# Design review: a nanobody against type III pantothenate kinase

The target is a type III pantothenate kinase from Chloroflexota, an enzyme of coenzyme A biosynthesis. The site combines exposed loops with parts of two helices, presenting both charged and nonpolar surface to the binder, a 120-residue nanobody.

Target sequence: MLLTIDIGNTTTSLGLFEETANKDNTYNLLHRWDISTSLNNTPDEYGSTISNLIGINGYTVEHIKSTSICSVVPSITSTFTKMSEFYFNCSPLVIGTGIKTGINISYDSPRDVGTDRIVDAAAALQLYGGPAIIVDLGTATVFDAIDEKGTYLGGAITPGIEIAAETLFQKGSQLHRVELKAPPQAIGKNTIHSLQSGLLFGFADLIRGMIKRFKSELKNPDTTVIGTGGLVHEINQKENLFDIINPNLTITGLAIIYNLNKN

Starting nanobody: QVQLQESGGGLVQAGGSLRLSCAASGSFRKILLAGWYRQAPGKQRELVAHSMIGGRTDYADSVKGRFTISRDNAKNTVYLQMNSLKPEDTAVYYCNADLLLRSREIGDYWGQGTQVTVSS

Predicted structure:
């Protein structure tokens, strides 16, 4: 089995994959876990937590033979490397310089592209083809563009919905967290509906507008739009923003890249 | 209505070659994952080869080096080139594909199957 690890600023996502030539798909995701990203956890704390999650869900930890890691938090990449060696007896594939990704990068400095964005692009190209736009609704809201030849062209970054909401709560003492749920209409008649309207409809329209701009620059109105990230279902409810929703894009992309490099 | 139609099966002598074609038709946007499966009498259906739209291919160990999957996305067609055929390759071969529909759903579709018979 392969364990893929996506280390984000807020959340670390884990994917457990089975590889078999006799399956209907190349990348069989058995289970997904999300844990909080902690800068202070030791290899033993992560190893214990992850091993326990795997065991409780009926999987055998000793059957993990490989790990694949992307990280946007450099300070804990070595922690997860040590954890993989100590608890899974394997050296991880860490996404970075010299790793085959299956994509070309058309950025002024390729090193400036976050590894998670590269992984998402590789997955989108392999699974869905180009041209493509990826919208990742995580800690940040991230847009990435891929052309039909598999070239990563760049994208856009804006605050995530939860960060924007948290800023209102911290700056507005009378404001409270609200459920991301469509209010009856865009013009909210109370504070709860006003917050829900601005967060849900406002971000949906932001996403729709950016997709339109990207399709125009790609010169292809039929560009495939892929939604991912923890809030993809909440934002897409009645908005119909995406052609494809794949919440597991990044962890699946780590499995794709692992297979490109295992030989 | 989406349909997968196989062609190119038949009878061939051991050591010979066949090329299977699978043409997808109907209202869809893309063929995503596509593949070939086979089922010999009294056996379970098994994966032969599959191809992702992005170009990655995988093969069953029993056919590596002899079979090649390919695709022509402009023609919505998936091919299986079968070389150095053996009597053990005798089976009904099925096309399978995940299609991105115009409704923004991904549907899993199967062809009717085409018989391949390899005589000794």
């Amino acid at each position: 089995m392969l364990l893929t690890i996506d280390i984000g600023n807020t959340t670390t996502s884990l994917g457990l994959f089975e590889e078999t030539a006799n399956k209907d798909n190349t990348y069989n995701l058995l289970h997904r876990w999300d844990i909080s990203t902690s800068l202070n956890n030791t290899p033993d704390e992560y190893g214990s937590t992850i091993s326990n999650l795997i065991g409780i869900n009926g999987y055998t930890v000793e059957h993990i033979k490989s790990t694949s890691i992307c990280s946007v938090v450099p300070s804990i990449t070595s922690t997860f490397t040590k954890m993989s060696e100590f608890y899974f007896n394997c050296s991880p594939l860490v996404i970075g310089t010299g790793i085959k990704t299956g994509i070309n990068i058309s950025y002024d400095s390729p090193r400036d592209v976050g590894t998670d964005r590269i992984v998402d692009a590789a997955a989108a190209l392999q699974l869905y083809g180009g041209p493509a736009i990826i919208v990742d609704l995580g800690t940040a809201t991230v847009f990435d563009a891929i052309d039909e030849k598999g070239t990563y062209l760049g994208g856009a970054i804006t605050p995530g919905i939860e960060i924007a909401a948290e800023t209102l709560f911290q700056k507005g003492s009378q404001l409270h967290r609200v459920e991301l749920k469509a209010p009856p209409q865009a013009i909210g008649k109370n504070t709860i509906h006003s917050l829900q309207s601005g967060l849900l409809f406002g971000f949906a329209d932001l996403i729709r507008g950016m997709i339109k701009r990207f399709k125009s620059e790609l010169k292809n109105p039929d560009t495939t739009v892929i939604g991912t990230g923890g809030l993809v279902h909440e934002i897409n409810q009645k908005e119909n923003l995406f052609d494809i929703i794949n919440p597991n894009l990044t962890i699946t992309g780590l499995a794709i890249i692992y297979n490109l490099n295992k030989n | 209505q989406v349909q997968l139609q196989e062609s190119g099966g038949g009878l061939v002598q051991a050591g010979g070659s066949l090329r299977l074609s699978c043409a997808a038709s109907g209202s869809f946007r893309k063929i995503l994952l596509a593949g070939w499966y086979r089922q010999a009498p009294g056996k379970q259906r098994e994966l032969v080869a599959h191809s992702m739209i992005g170009g990655r291919t995988d093969y069953a160990d029993s056919v590596k080096g002899r079979f090649t999957i390919s695709r022509d996305n402009a023609k919505n067609t998936v091919y299986l080139q079968m070389n150095s055929l053996k009597p053990e390759d005798t089976a009904v071969y099925y096309c399978n594909a995940d299609l991105l529909l115009r409704s923004r759903e991904i549907g899993d579709y199967w062809g009717q199957g085409t018989q391949v018979t390899v005589s000794s």

All structures and binding effects described here are computed, not measured. Residues are numbered sequentially along each chain, without an antibody numbering scheme.

At the start, the binder's CDR1 reaches target Y128, D222, T224 and D243. CDR2 lies against target residues 25–27 and 126–129, while CDR3 meets target N240 and residues 242–244. Each round mutates the reference, the best design so far, and is compared with it.

## Round 1: L33P and M52L

When L33P and M52L are modeled together, the complex is greatly destabilized. In the reference, binder L33 in CDR1 has no steady target contact, while binder M52 in CDR2 packs against target T26, Y27, Q126 and L127. Proline restricts the backbone, and leucine replaces a flexible side chain with a shorter, branched one. The variant cannot be placed reliably on the target, and this round cannot separate the two effects.

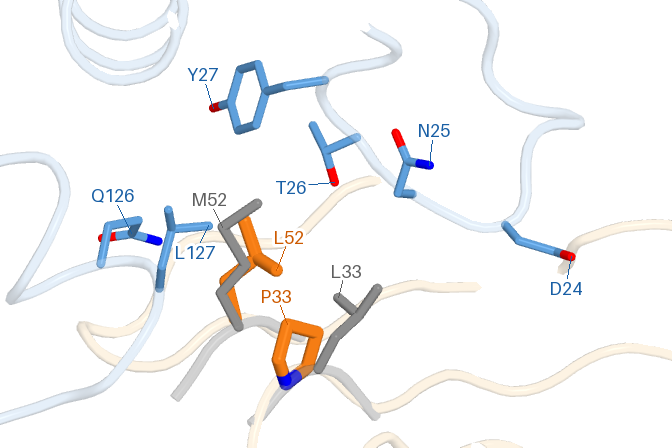
L33P and M52L overlaid on the earlier pose near target D24–Y27, Q126 and L127, with old side chains gray, new ones orange and target residues blue. In every panel, a dashed line is a polar contact in that particular model; the discussion ignores those that don't recur across predictions.

## Round 2: L33P

L33P alone, placed in the reference, shifts predicted binding very unfavorably. Again no dependable pose emerges, so proline is enough to upset this design. Since binder L33 has no steady contact to lose, the cause may lie in loop shape or packing within the nanobody. The starting design remains the reference.

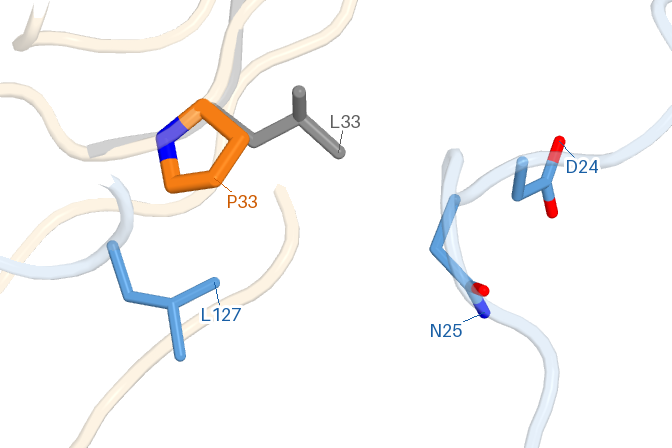
L33P overlaid on the earlier pose, with target D24, N25 and L127.

## Round 3: G55L

With G55L, the predicted interface is far worse than that of the reference. Binder G55 in CDR2 only grazes target Q126, and the leucine variant has no reliable binding mode. Glycine allows backbone angles that other residues resist, so leucine may distort the turn or crowd its surroundings.

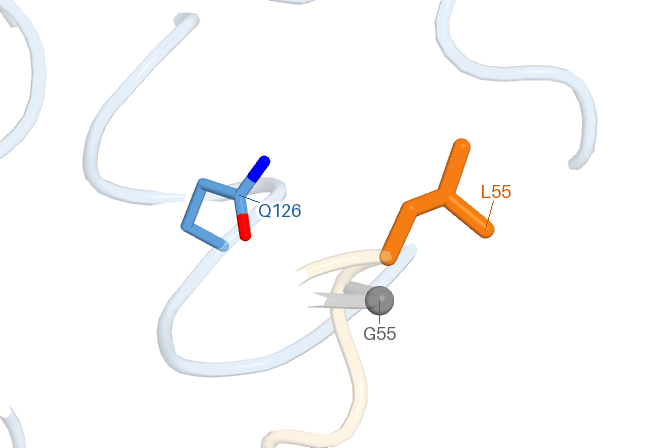
G55L beside target Q126.

## Round 4: R29Y

Under R29Y, the interface is expected to become much weaker. Binder R29 in CDR1 forms a salt bridge with target D243 and a hydrogen bond to the backbone of target D222. Tyrosine can donate a hydrogen bond but has no positive charge for this acidic patch. That loss plausibly explains why the variant finds no convincing pose.

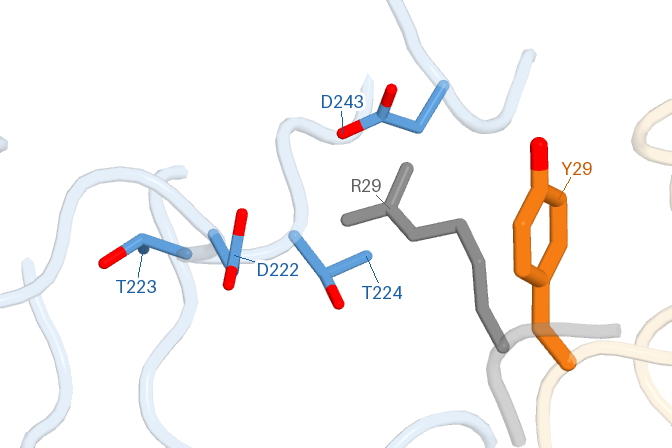
R29Y with target D222, T223, T224 and D243.

## Round 5: R56L

According to the structural model, R56L greatly increases binding. Binder R56 in CDR2 hydrogen-bonds to target Y27 and lies against Y27, Q126 and N259. Leucine gives up that arrangement, packs against target L260 and makes a backbone hydrogen bond to Q126. Binder M52 also gains contact with target I256.

A compact nonpolar side chain probably suits this helical surface better than a long charged one, and may let CDR2 settle more closely. The R56L design becomes the reference.

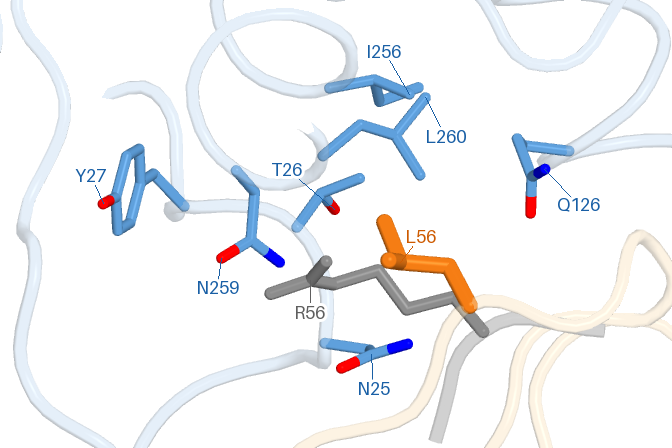
R56L among target Y27, Q126, I256, N259 and L260.

## Round 6: L32V

When L32V is modeled, the complex is strongly destabilized. Binder residue 32 in CDR1 touches target Y128 as either leucine or valine. However, binder M52 loses target I256, and binder G54 loses a backbone hydrogen bond to target Q126. The shorter valine may change how the binder sits against the aromatic ring, with consequences in CDR2.

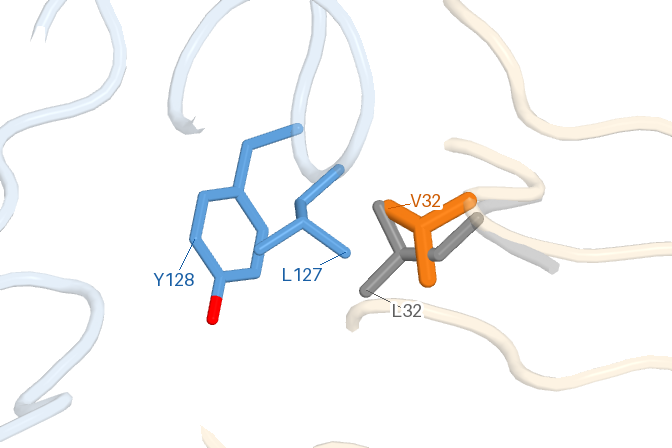
L32V with target L127 and Y128.

## Round 7: I53H

Placed in the reference, I53H moves predicted binding in a sharply unfavorable direction. Histidine keeps this CDR2 position's backbone pairing with target Q126 and its packing against Y128 and G129. Binder H50 gains contact with target T26, but binder G54 again loses a hydrogen bond to Q126.

The contacts explain little of so large a change. A flat, polar ring may simply fit less well than isoleucine's branched hydrocarbon. The R56L design remains the reference.

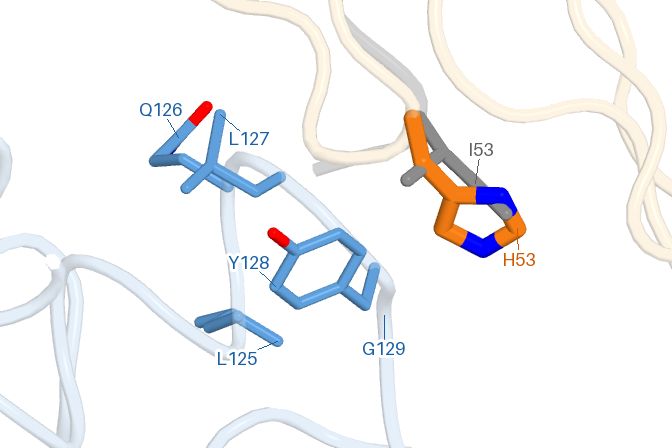
I53H alongside target L125–G129.

## Round 8: L33P and M52L with L56 present

With L33P and M52L, the predicted interface is plainly better than that of the reference. Binder L33 only brushes target D24, whereas P33 packs against both K23 and D24. Binder L52 keeps target Q126 but gives up methionine's contacts with T26, L127 and I256. Meanwhile, binder framework residue L47 gains target A21 and K23, and binder H50 gains T26.

This pair is heavily penalized in round 1, and the only difference here is R56L. Leucine at 56 may seat the binder so that the proline ring can meet the target's K23 loop. Neither mutation is tested alone in this background, so the gain belongs to the pair. Both are carried into the new reference.

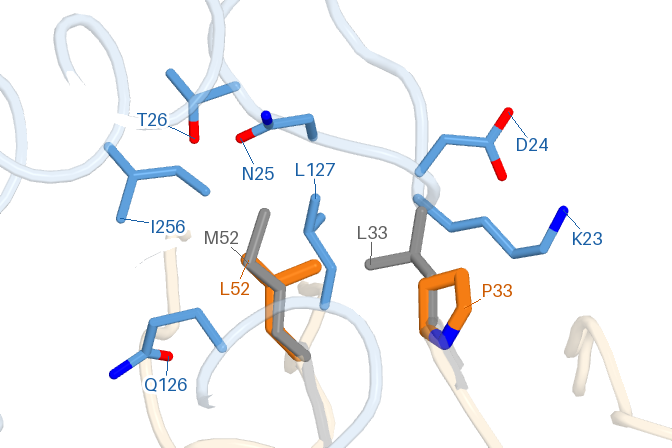
L33P and M52L with target K23–T26, Q126, L127 and I256.

## Round 9: R102Y and R104K

Under R102Y and R104K, both in CDR3, the modeled interface becomes weaker. Binder residue 102 has no steady target contact before or after. Binder R104 hydrogen-bonds to the backbone of target N240, packs against F242 and D243, and forms a salt bridge with D243. Lysine keeps that bridge and a hydrogen bond to N240, but leaves F242.

Elsewhere, binder D58 gains packing on target T26, while binder L47 loses K23. This round alone cannot assign the decline to either mutation.

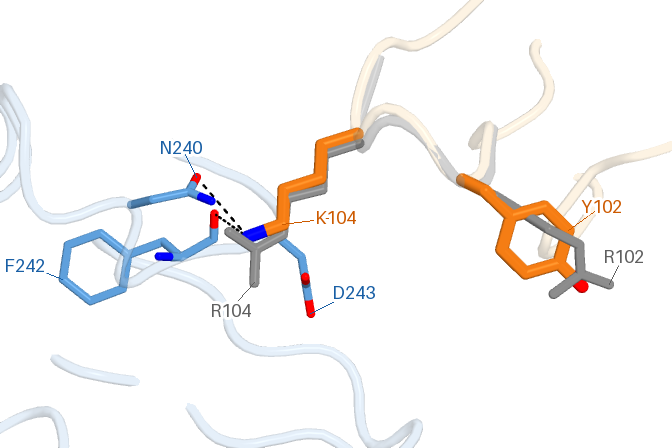
R102Y and R104K, shown with target N240, F242 and D243.

## Round 10: S103N and R104K

The model indicates that S103N with R104K decreases binding. Neither serine nor asparagine at binder position 103 in CDR3 touches the target steadily. Binder K104 retains the salt bridge to target D243 and hydrogen-bonds to N240, again without packing on F242. Binder L47 once more loses target K23. The reference is unchanged.

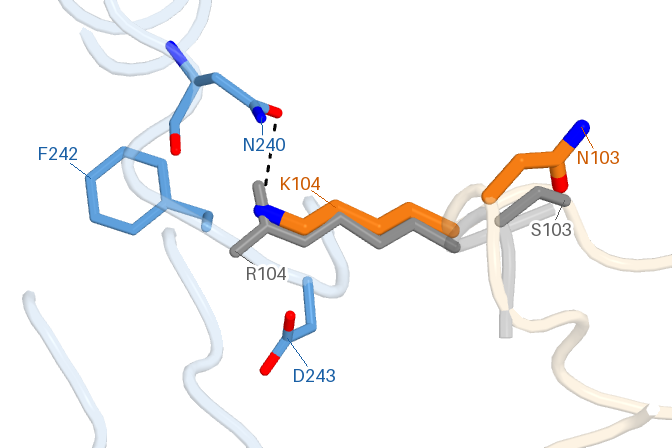
S103N and R104K, shown with target N240, F242 and D243.

## Round 11: R104K

When R104K is modeled alone, the stability of the complex is essentially unaffected. Lysine preserves the salt bridge to target D243 and a hydrogen bond to N240, while arginine's packing on F242 disappears at little apparent cost. A positive group on a long side chain seems sufficient here, which points to the partner mutations in rounds 9 and 10. The reference keeps R104.

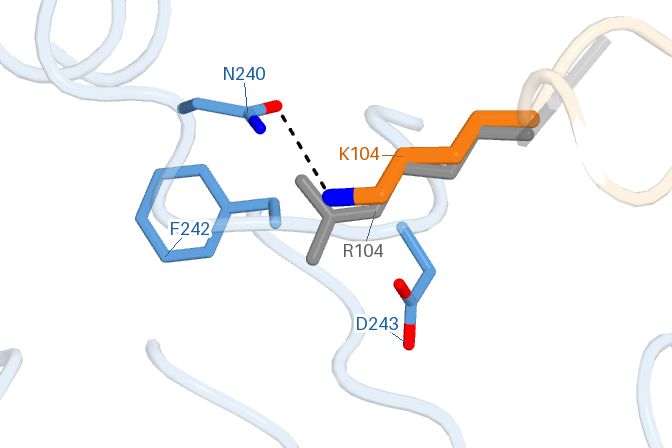
R104K with target N240, F242 and D243.

## Round 12: T57A and R104K

Introduced into the reference, T57A and R104K leave predicted binding about where it was. Binder position 57 in CDR2 has no steady target contact as threonine or alanine. Binder K104 bridges to target D243 and hydrogen-bonds to N240 and the backbone of F242.

Binder H50 adds a hydrogen bond to the backbone of target K23 and packing on N25, without a net benefit. Threonine's hydroxyl appears dispensable in this setting, and neither mutation is carried forward.

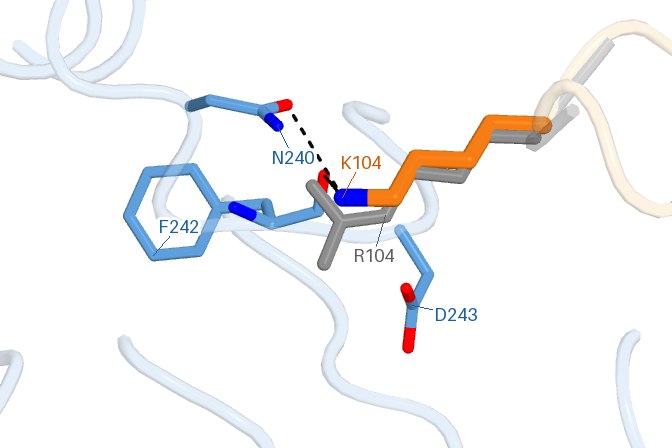
R104K from the T57A and R104K variant, with target N240, F242 and D243.

## Round 13: R102Y

For R102Y alone, the computed interface is far poorer than the reference's. Binder position 102 still makes no steady target contact, yet binder Y37 loses its hydrogen bond to the backbone of target K23. Binder L47 also loses K23, and binder H50 loses its hydrogen bond to T26.

Exchanging a charge for an aromatic ring may alter CDR3 and shift the binder indirectly. The contacts do not explain why the penalty is milder alongside R104K.

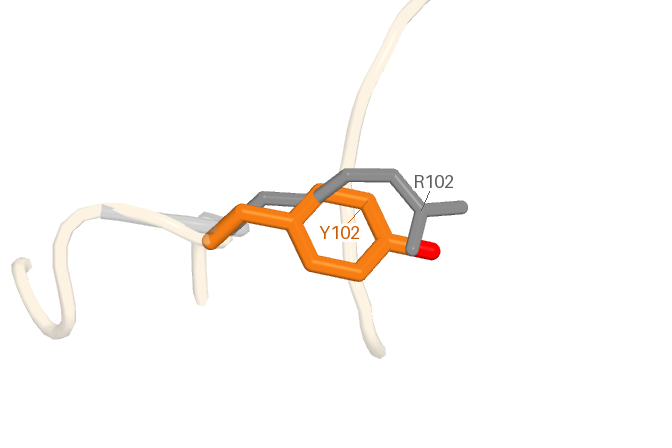
R102Y, with no target residue close enough to be drawn.

## Round 14: S103N

Under S103N alone, the interface is predicted to weaken greatly. Binder position 103 remains without a steady contact. Binder L52 gains target L127, but binder L47 loses K23, and binder H50 and D58 both lose hydrogen bonds to T26.

Asparagine may favor a different CDR3 shape, although the link to these distant losses is unclear, as is the smaller penalty with R104K. The reference stands.

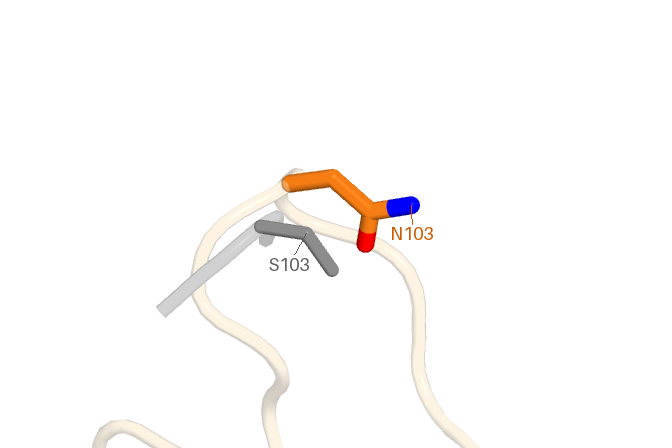
S103N, with no target residue near enough to appear.

## The resulting design: L33P, M52L and R56L

The best design comes from round 8. It has a confidently modeled interface and is predicted to bind far better than the starting nanobody.

Final nanobody: QVQLQESGGGLVQAGGSLRLSCAASGSFRKILPAGWYRQAPGKQRELVAHSLIGGLTDYADSVKGRFTISRDNAKNTVYLQMNSLKPEDTAVYYCNADLLLRSREIGDYWGQGTQVTVSS

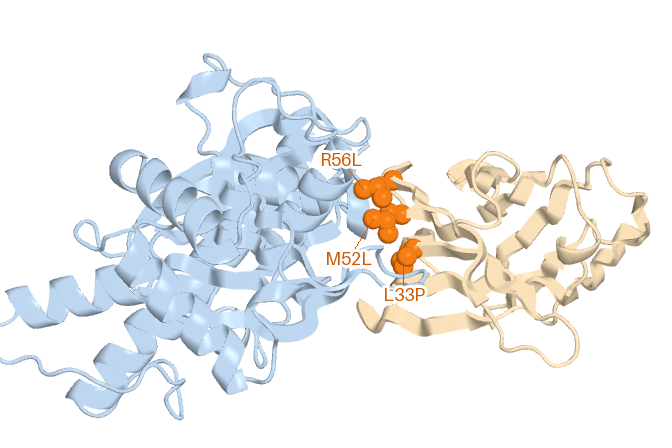
The whole final complex, with the target pale blue, the binder pale orange and side chains that differ from the start as orange spheres.

## What this target wants from a binder

The predictions favor a CDR2 whose backbone, from binder residues 53 to 56, hydrogen-bonds to target Q126. Glycine is preferred to leucine at binder 55, and leucine to arginine at 56, where it meets target N259 and L260. Around target Y128, nonpolar binder L32 and I53 are favored over a shorter valine and a polar histidine, respectively.

The acidic patch at target D243 favors positive side chains. Binder position 29 prefers arginine to tyrosine, while 104 accepts arginine or lysine. Binder K30 and L100 add contacts nearby, though neither is varied.

The target's K23 loop provides another anchor. Binder P33, Y37, L47 and H50 pack around K23, N96 hydrogen-bonds to it, and D98 and D108 supply salt bridges. The P33 and L52 pair is favored only with L56 present, so a rejected combination can merit another test after the interface changes.

Finally, the predictions argue against tyrosine at binder 102 and asparagine at 103, although neither position contacts the target steadily. Every variant carrying either one loses the contact between binder L47 and target K23 and is predicted to bind less well.